Minibinder design against an AP complex mu/sigma subunit domain

The starting design is a 69-residue minibinder whose two helices, joined by a loop, lie against an AP complex mu/sigma subunit domain-containing protein from leotiomyceta. All structures and binding outcomes here are computed predictions, and none has been measured.

Target sequence: MLSGMLIFNQKGENLIFRAFRSDCRPRLADIFRIQVISNPQVRSPILTLGSTTFSHVKHENIYLVAVTKSNANAALVFEFLYRLVMLGKSYFGKLDEEAVKNNFVLIYELLDGKR

Starting design: SEEEEEEREELIEDLKEDARRFIESMEEVKKYIEENGEEIDEELIKLARKANRNFLLFLISKVVLYFFN

Backbone model:
């Protein structure tokens, strides 16, 4: 079971914090920012700290991060992340920080529908 | 199992709530445009960002339910 889903920009600003379980606490965003984003020596897409695992994909200028607590299937977790990237690209054209923060596609669809 | 069924039901409720929040935020945008015209100002941008964020959260919940049901 996925404990949470996080999205960060390249500077480590948390753009999305979605907890699915209560063990996905807000401090986990700070941990990922410091341990991975601010650490130039990190080369692995997987960070395990105690019982918590952070699995990430860096796509364009954002990090997409899945938080798990159990022996989650690593292949399934990365397939989930890549599917989310593919779906985001299909919906926004380009899945990047601008799309996450400021994409106005929905507003333009509403304005077009008024016409 | 009973535990797995409870987790699935919680995910379904999360998805329903995310959809509700998205719909509500889109109605806020629509109402603002109806009351204030189509000029893009700071308040419309704020409402649009909220709706966009809610859409992304709804999308995430859909994909989670598909993969982790």
């Amino acid at each position: 079971m996925l404990s949470g889903m996080l999205i960060f920009n390249q500077k480590g600003e948390n753009l999305i914090f979605r907890a699915f379980r209560s063990d996905c606490r807000p401090r986990l965003a700070d941990i990922f920012r410091i341990q991975v984003i601010s650490n130039p020596q990190v080369r692995s897409p997987i960070l395990t700290l105690g019982s918590t695992t952070f699995s990430h994909v860096k796509h364009e200028n954002i990090y997409l991060v899945a938080v798990t607590k159990s022996n989650a299937n690593a292949a399934l977790v990365f397939e989930f992340l890549y599917r989310l990237v593919m779906l985001g690209k299909s919906y926004f054209g380009k899945l990047d920080e601008e799309a996450v923060k400021n994409n106005f596609v929905l507003i333009y669809e509403l304005l077009d529908g008024k016409r | 199992s009973e535990e797995e069924e409870e987790e699935r039901e919680e995910l379904i409720e999360d998805l329903k709530e995310d959809a509700r929040r998205f719909i509500e935020s889109m109605e806020e945008v629509k109402k603002y445009i109806e009351e204030n015209g189509e000029e893009i100002d700071e308040e419309l941008i704020k409402l649009a960002r909220k709706a966009n964020r809610n859409f992304l959260l709804f999308l995430i919940s859909k994909v989670v339910l598909y993969f982790f049901n």

The binder's second helix supplies most of the interface. It begins at the target's Phe104, where the binder's Asn52 hydrogen-bonds to the nearby backbone of Ala99 and Val100. It then runs Phe55, Leu56, Leu59 and Ile60 across a hydrophobic surface and ends with Phe67 and Phe68 against the target's Leu76 and Phe80. The first helix sets acidic residues against the target's Arg18 and Arg21, and hydrophobic ones against its Leu106, Leu110 and Leu111.

Each trial mutates the incumbent, the best design so far, and is compared with it. Mutations always refer to the binder.

Trial 1. The interaction made by the Y66K variant is predicted to gain strength over the starting design. The binder's Tyr66, near the end of the second helix, only grazes the target's Arg83, and lysine finds no lasting partner. Further away, the binder's Arg49 and Asn52 add contact with the target's Asn102 and Ile107, respectively. The local contacts do not explain the gain. Y66K is carried forward.

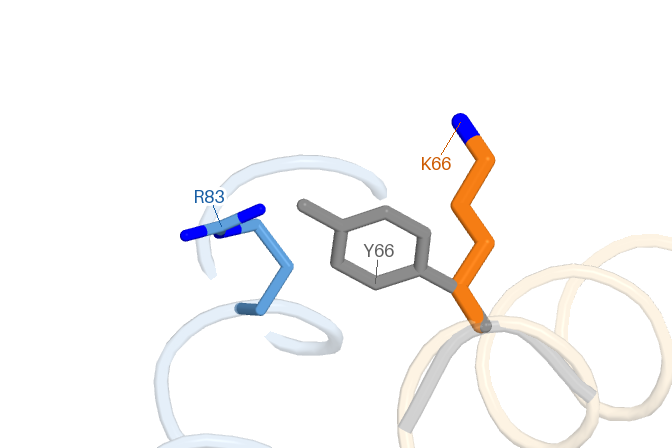
Y66K beside the target's Arg83, with the old side chain gray, the new one orange and target residues blue. Here and below, any dashes link polar atoms that lie close in one sampled model; only those that persist from model to model count as bonds in the text.

Trial 2. Should N52M+V64I be made, predicted recognition of the target will deteriorate sharply. The variant cannot be placed on the target with confidence. Methionine cannot reproduce the hydrogen bonds from the binder's Asn52 to the target's backbone, while isoleucine adds bulk where Val64 meets the target's Leu2, Phe20 and Phe80. Either change could be responsible, and neither is kept.

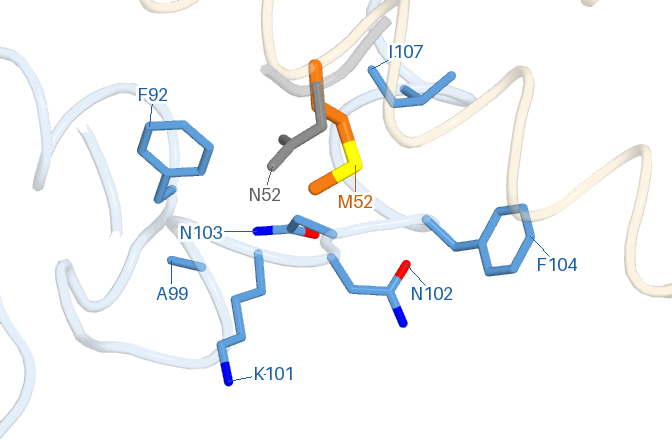
N52M, overlaid on the earlier design's pose, near target residues including Ala99, Asn102 and Ile107.

Trial 3. For the E10L variant, the predicted strength of binding persists. Neither glutamate nor leucine at this first-helix position holds a contact with the target, which probably explains why removing the charge matters so little. The incumbent stays.

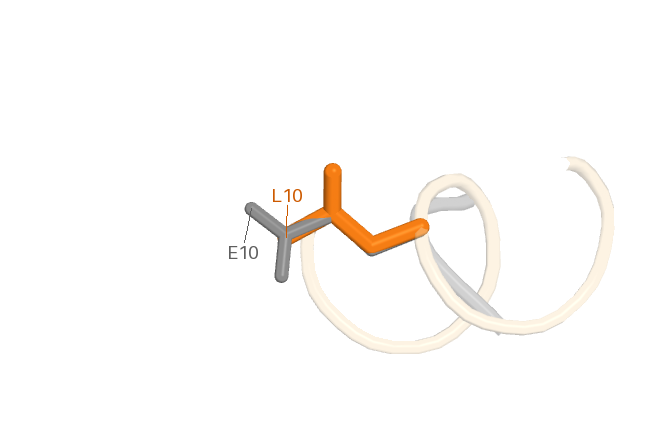
E10L, with no target residue near enough to be drawn.

Trial 4. The D18I variant is predicted to lose a great deal of strength against the incumbent. The binder's Asp18, in the first helix, forms a salt bridge with the target's Arg18. Isoleucine offers that arginine no countercharge, and the model no longer finds a reliable binding arrangement. As the mutation is made alone, the salt bridge is likely an important anchor. Asp18 stays.

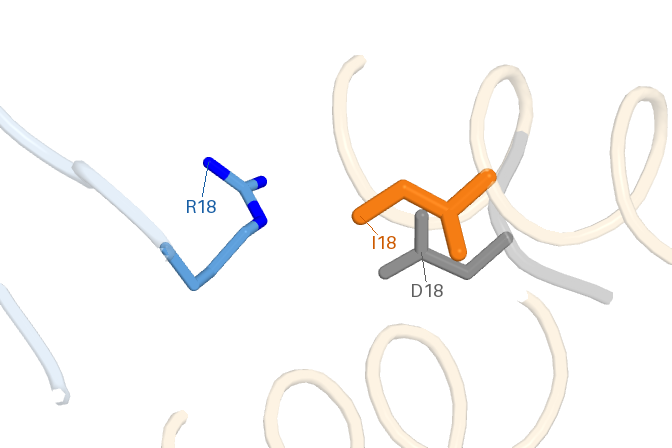
D18I next to the target's Arg18.

Trial 5. With M26L+F67V, recognition of the target is expected to improve. In the first helix, Leu26 keeps methionine's contacts with the target's Leu110 and Leu111 but gives up Ile107. In the second, Val67 retains the target's Leu76 and Phe80 and lets go of Glu79 and Arg83. The binder's Val29 now reaches the target's Leu111, and Val63 its Leu84. More compact side chains may let the helices settle closer, though the two effects cannot be separated. Both mutations are carried forward.

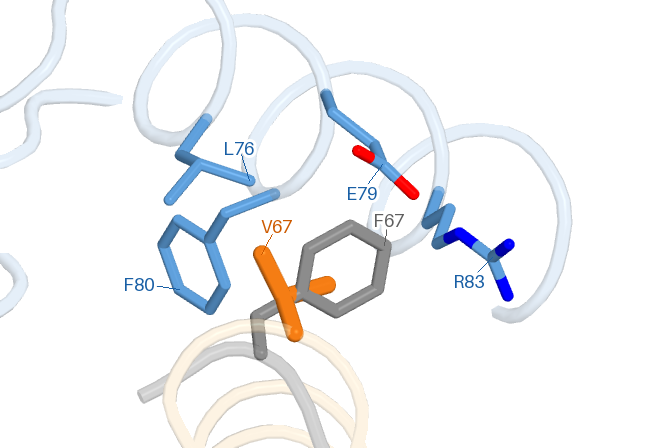
F67V among the target's Leu76, Glu79, Phe80 and Arg83.

Trial 6. For the E7L+I40V+A48K+F68L variant, predicted binding strength shrinks greatly. The binder's Phe68 rests among the target's Met1, Leu2, Leu76, Val77 and Phe80, whereas leucine merely brushes Leu76. Leu7 trades a salt bridge with the target's Arg21 for contact with Met1, and Val40, in the loop, falls short of its Phe104. Lys48 adds a hydrogen bond to the target's Tyr108, apparently too little to offset these losses. The set is dropped.

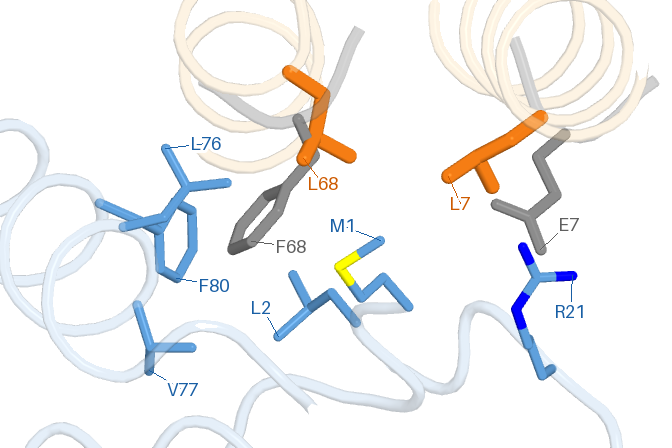
F68L and E7L with the target's Met1, Leu2, Arg21, Leu76, Val77 and Phe80.

Trial 7. The modelled interaction of the D14V+I40L+L56I+V64A variant is stronger than the incumbent's. Val14 lies against the target's Phe20, which aspartate only skimmed, and Leu40 preserves contact with its Phe104. Ile56 adds the target's Phe92 to Ile16 and Val100, while the smaller Ala64 keeps only Phe80. The binder's Ile33 gains the target's Tyr108, and Ser61 loses its hydrogen bond to the target's Arg18. A better hydrophobic fit is a plausible cause, though no single mutation can be credited. All four are carried forward.

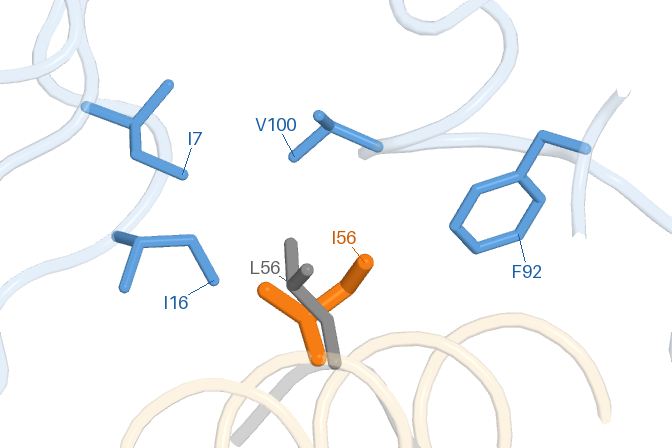
L56I among the target's Ile7, Ile16, Phe92 and Val100.

Trial 8. Should E38I+R53F+L59M+S61L be made, recognition is predicted to deteriorate. Ile38, in the loop, remains at the fringe of the target's Tyr108. Along the second helix, Phe53 meets the target's Ile16, Met59 extends to its Leu84 and Gly88, and Leu61 covers its Phe20. Meanwhile the binder's Val14 loses Phe20, Ile33 loses Tyr108, and a salt bridge that Glu10 makes to the target's Arg21 in the incumbent breaks. Added bulk on the second helix may displace the first. The incumbent stays.

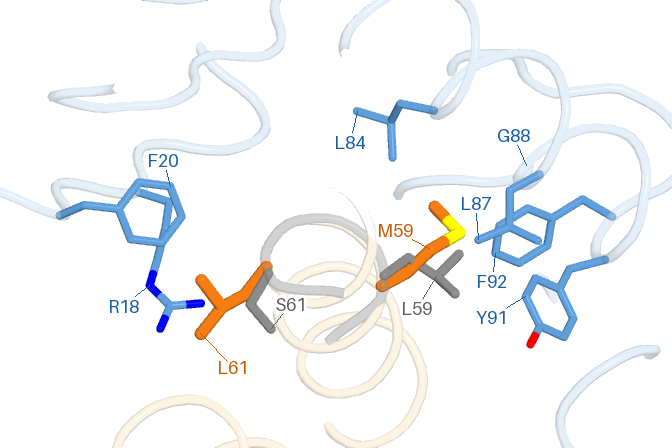
L59M and S61L near target residues including Phe20, Leu84, Leu87, Gly88 and Tyr91.

Trial 9. For the V67W variant, computed binding strength falls. Tryptophan touches the same target residues as valine, Leu76, Glu79 and Phe80, and adds a hydrogen bond to the Leu76 backbone. However, the binder's Ala64 leaves the target's Phe80, and the Glu10 salt bridge is lost. The large ring probably props the helix end away from the surface. Val67 is retained.

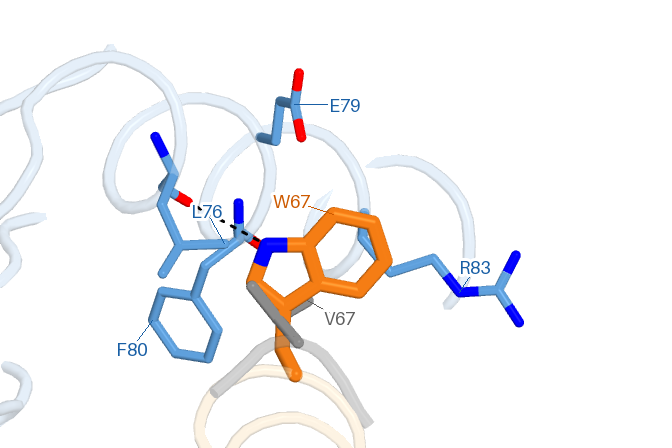
V67W beside the target's Leu76, Glu79, Phe80 and Arg83.

Trial 10. The F55M+L59I+I60M+K66W variant is predicted to bind far more weakly than the incumbent. Met55 and Ile59 keep their predecessors' partners, including the target's Tyr91. Met60 shifts from the target's Phe20 toward its Ile7, Ile16 and Arg18. Trp66 lies against the target's Arg83 and removes a like-charge pairing, while the binder's Ile33 again loses Tyr108. These contacts do not readily explain so large a loss, although flexible methionines may fill the interface less well than the residues they replace. None is kept.

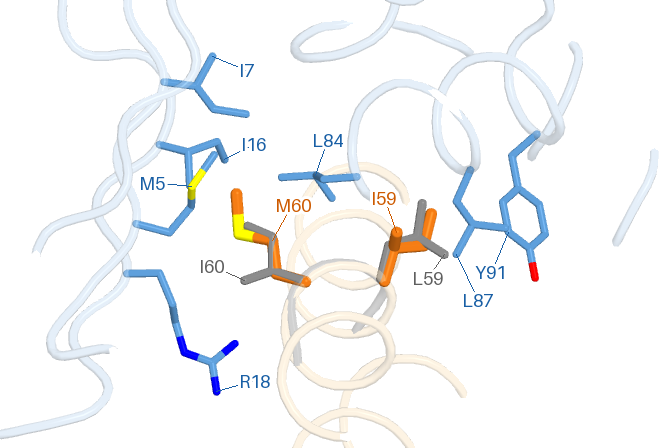
I60M and L59I with target residues including Met5, Ile16, Leu84, Leu87 and Tyr91.

Trial 11. If E10L is made on the present incumbent, predicted recognition continues essentially unaltered. This time the mutation removes a salt bridge to the target's Arg21 and leaves only glancing contact with its Met1, Phe20 and Arg21. That bridge seems to contribute little, unlike the one from the binder's Asp18. The incumbent stays.

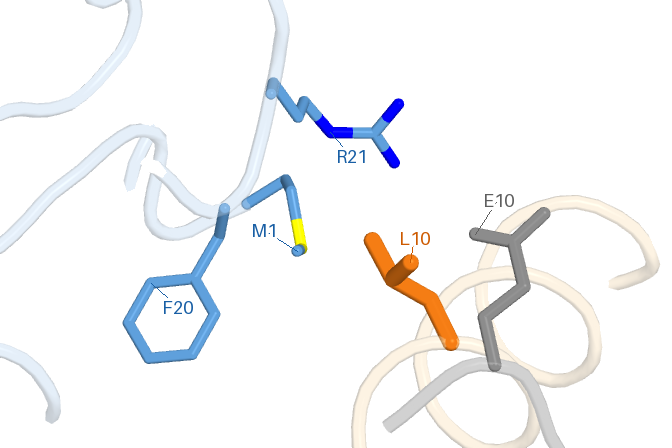
E10L near the target's Met1, Phe20 and Arg21.

Trial 12. For the E10L+K16R variant, the expected strength of binding holds about level. Leu10 again gives up the salt bridge and just brushes the target's Phe20. Binder position 16 stays clear of the target as either lysine or arginine, and a new contact between the binder's Ala51 and the target's Ile107 brings no evident benefit. Neither mutation is adopted.

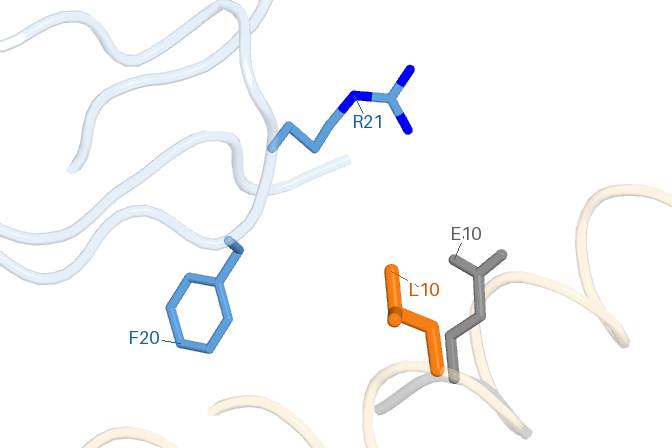
E10L beside the target's Phe20 and Arg21.

Trial 13. The interaction made by K30R+L57N is predicted to keep the incumbent's strength. Arg30, like lysine, leans on the target's Leu111, presumably through the nonpolar part of its side chain. At binder position 57, leucine's contact with the target's Arg18 gives way to a backbone hydrogen bond with that residue, so a hydrophobic side chain seems unnecessary here. The incumbent stays.

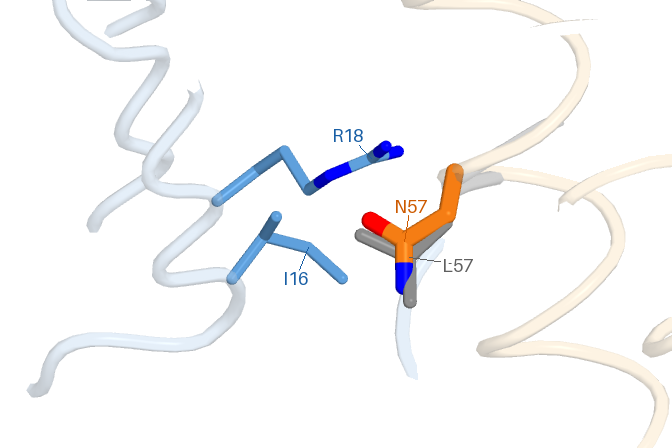
L57N near the target's Ile16 and Arg18.

Trial 14. Should E10K+R53V+V67T+F68E be made, modelled recognition will deteriorate severely. Lys10 has no partner, and Val53 remains marginal at the target's Ile16. Thr67 holds only the target's Phe80, while Glu68 abandons its Leu2, Leu76, Val77 and Phe80 for Met1. Polar and charged groups facing this hydrophobic patch are the likeliest cause. The set is dropped.

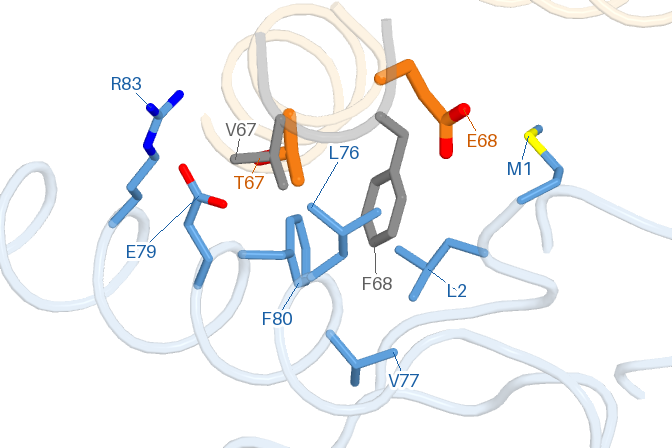
F68E and V67T with target residues including Met1, Leu2, Leu76, Val77 and Phe80.

Trial 15. For the V14L+A48L+L57K+I60R variant, predicted binding strength drops steeply. No dependable placement emerges, so only the old contacts can guide interpretation. Arg60 would put a charge where isoleucine nestles among the target's Met5, Phe20 and Leu84, and Lys57 would face the like charge of its Arg18. Leu14 and Leu48 might crowd the target's Phe20 and Phe104, respectively. None is kept.

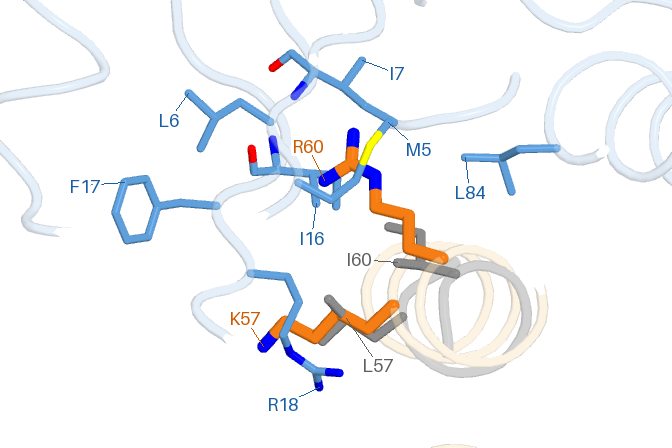
I60R and L57K, overlaid on the earlier design's pose, near target residues including Met5, Ile16, Arg18 and Leu84.

Trial 16. The E10L+V14D+K30R+L57N variant is predicted to gain strength over the incumbent. The restored Asp14 keeps contact with the target's Phe20 and takes over the salt bridge to its Arg21, against which Leu10 now rests. Arg30 and Asn57 stay with the target's Leu111 and Arg18. The binder's Phe55 gains the target's Leu110 and Ile60 its Phe80, while Leu11 leaves Phe20. E10L and K30R+L57N were each neutral, which points to Asp14 or to the combination, but V14D is not tested alone. All four are carried forward.

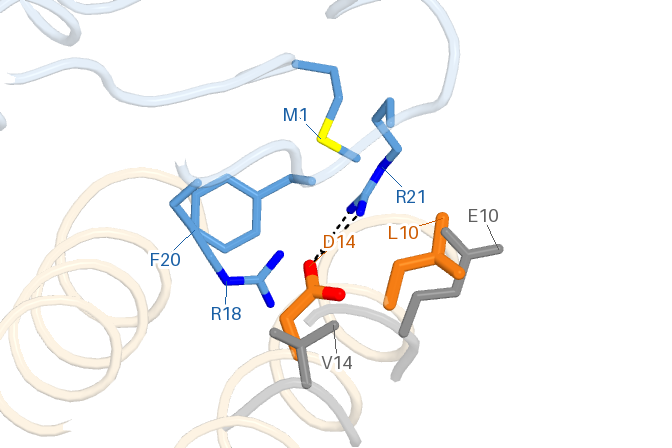
V14D and E10L with the target's Met1, Arg18, Phe20 and Arg21.

Trial 17. With E7M+L10E+R30K+F68G, recognition is expected to deteriorate greatly. Glycine has no side chain to fill the space among the target's Leu2, Leu76, Val77 and Phe80, and it also tends to loosen a helix. Met7 keeps the target's Met1, but Glu10 scarcely reaches its Arg21, Lys30 leaves its Leu111, and the binder's Asp14 loses its salt bridge. Removing Phe68 is the leading suspect, given trials 6 and 14. The incumbent stays.

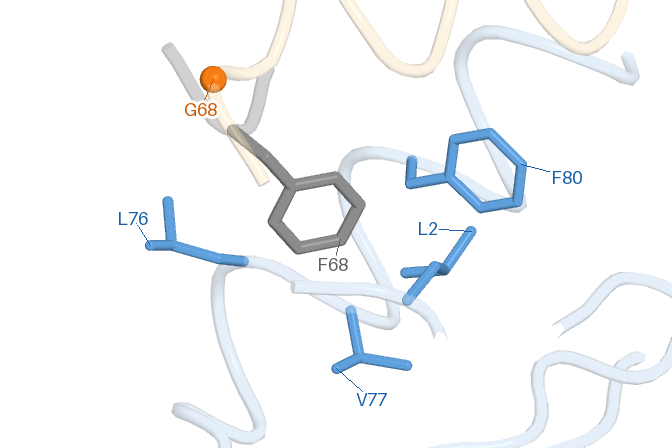
F68G among the target's Leu2, Leu76, Val77 and Phe80.

Trial 18. For the L26V+V67M variant, computed binding strength shrinks markedly. The shorter Val26 touches the target's Leu106 instead of Leu110 and Leu111, and the longer Met67 exchanges the target's Leu76 for Arg83. The binder's Phe22, Ile33 and Ile45 lose the target's Leu110, Tyr108 and Phe104, respectively. Although Asp14 gains a salt bridge to the target's Arg18, the hydrophobic fit appears to loosen broadly. Neither mutation is kept.

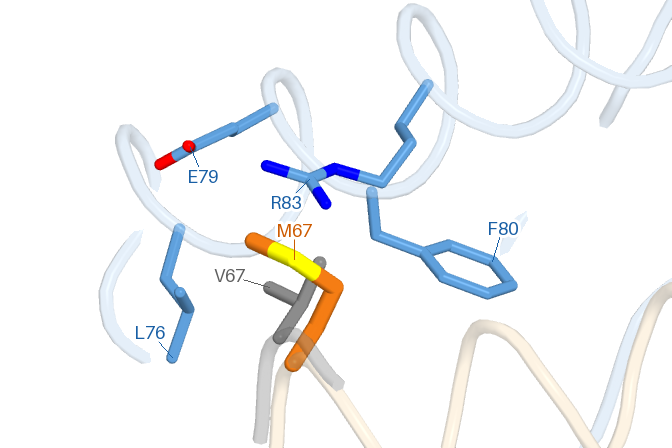
V67M beside the target's Leu76, Glu79, Phe80 and Arg83.

The best design overall comes from trial 16. It is predicted to bind far better than the starting design, with a confidently modelled interface, and it carries E10L+M26L+K30R+I40L+L56I+L57N+V64A+Y66K+F67V.

Final design: SEEEEEERELLIEDLKEDARRFIESLEEVRKYIEENGEELDEELIKLARKANRNFINFLISKVALKVFN

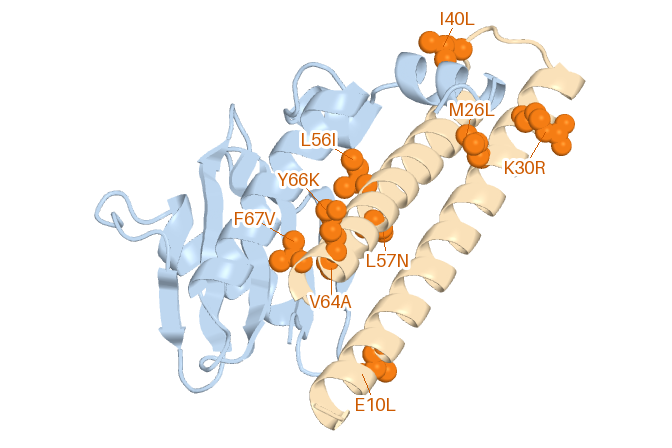
The whole final complex, with the target pale blue, the binder pale orange and side chains that differ from the start as orange spheres.

The predictions favor a binder with a closely fitted hydrophobic second helix. Its Phe55, Ile56, Leu59 and Ile60 cover the target's Met5, Ile16, Phe20, Leu84, Leu87, Tyr91 and Phe92. At the helix end, they favor small side chains at 64 and 67, followed by the aromatic Phe68 against the target's Leu2, Leu76, Val77 and Phe80. Every variant replacing Phe68 fares far worse, though always with other mutations present. The binder's Leu26 suits the target's Leu110 and Leu111, while Leu40, Ile45 and Ala48 surround its Phe104.

Among polar positions, the evidence is clearest for the binder's Asp18 opposite the target's Arg18. The predictions also support, less directly, Asp14 opposite the target's Arg21 and Asn52 against the backbone of its Ala99 and Val100. Lysine is preferred to tyrosine at binder position 66, while 10, 16, 30 and 57 tolerate some change. The predictions argue against a nonpolar replacement for Asp18, a large ring at 67 and, more tentatively, charge at 60 or 68 and extra bulk along the second helix, even when it adds local contact.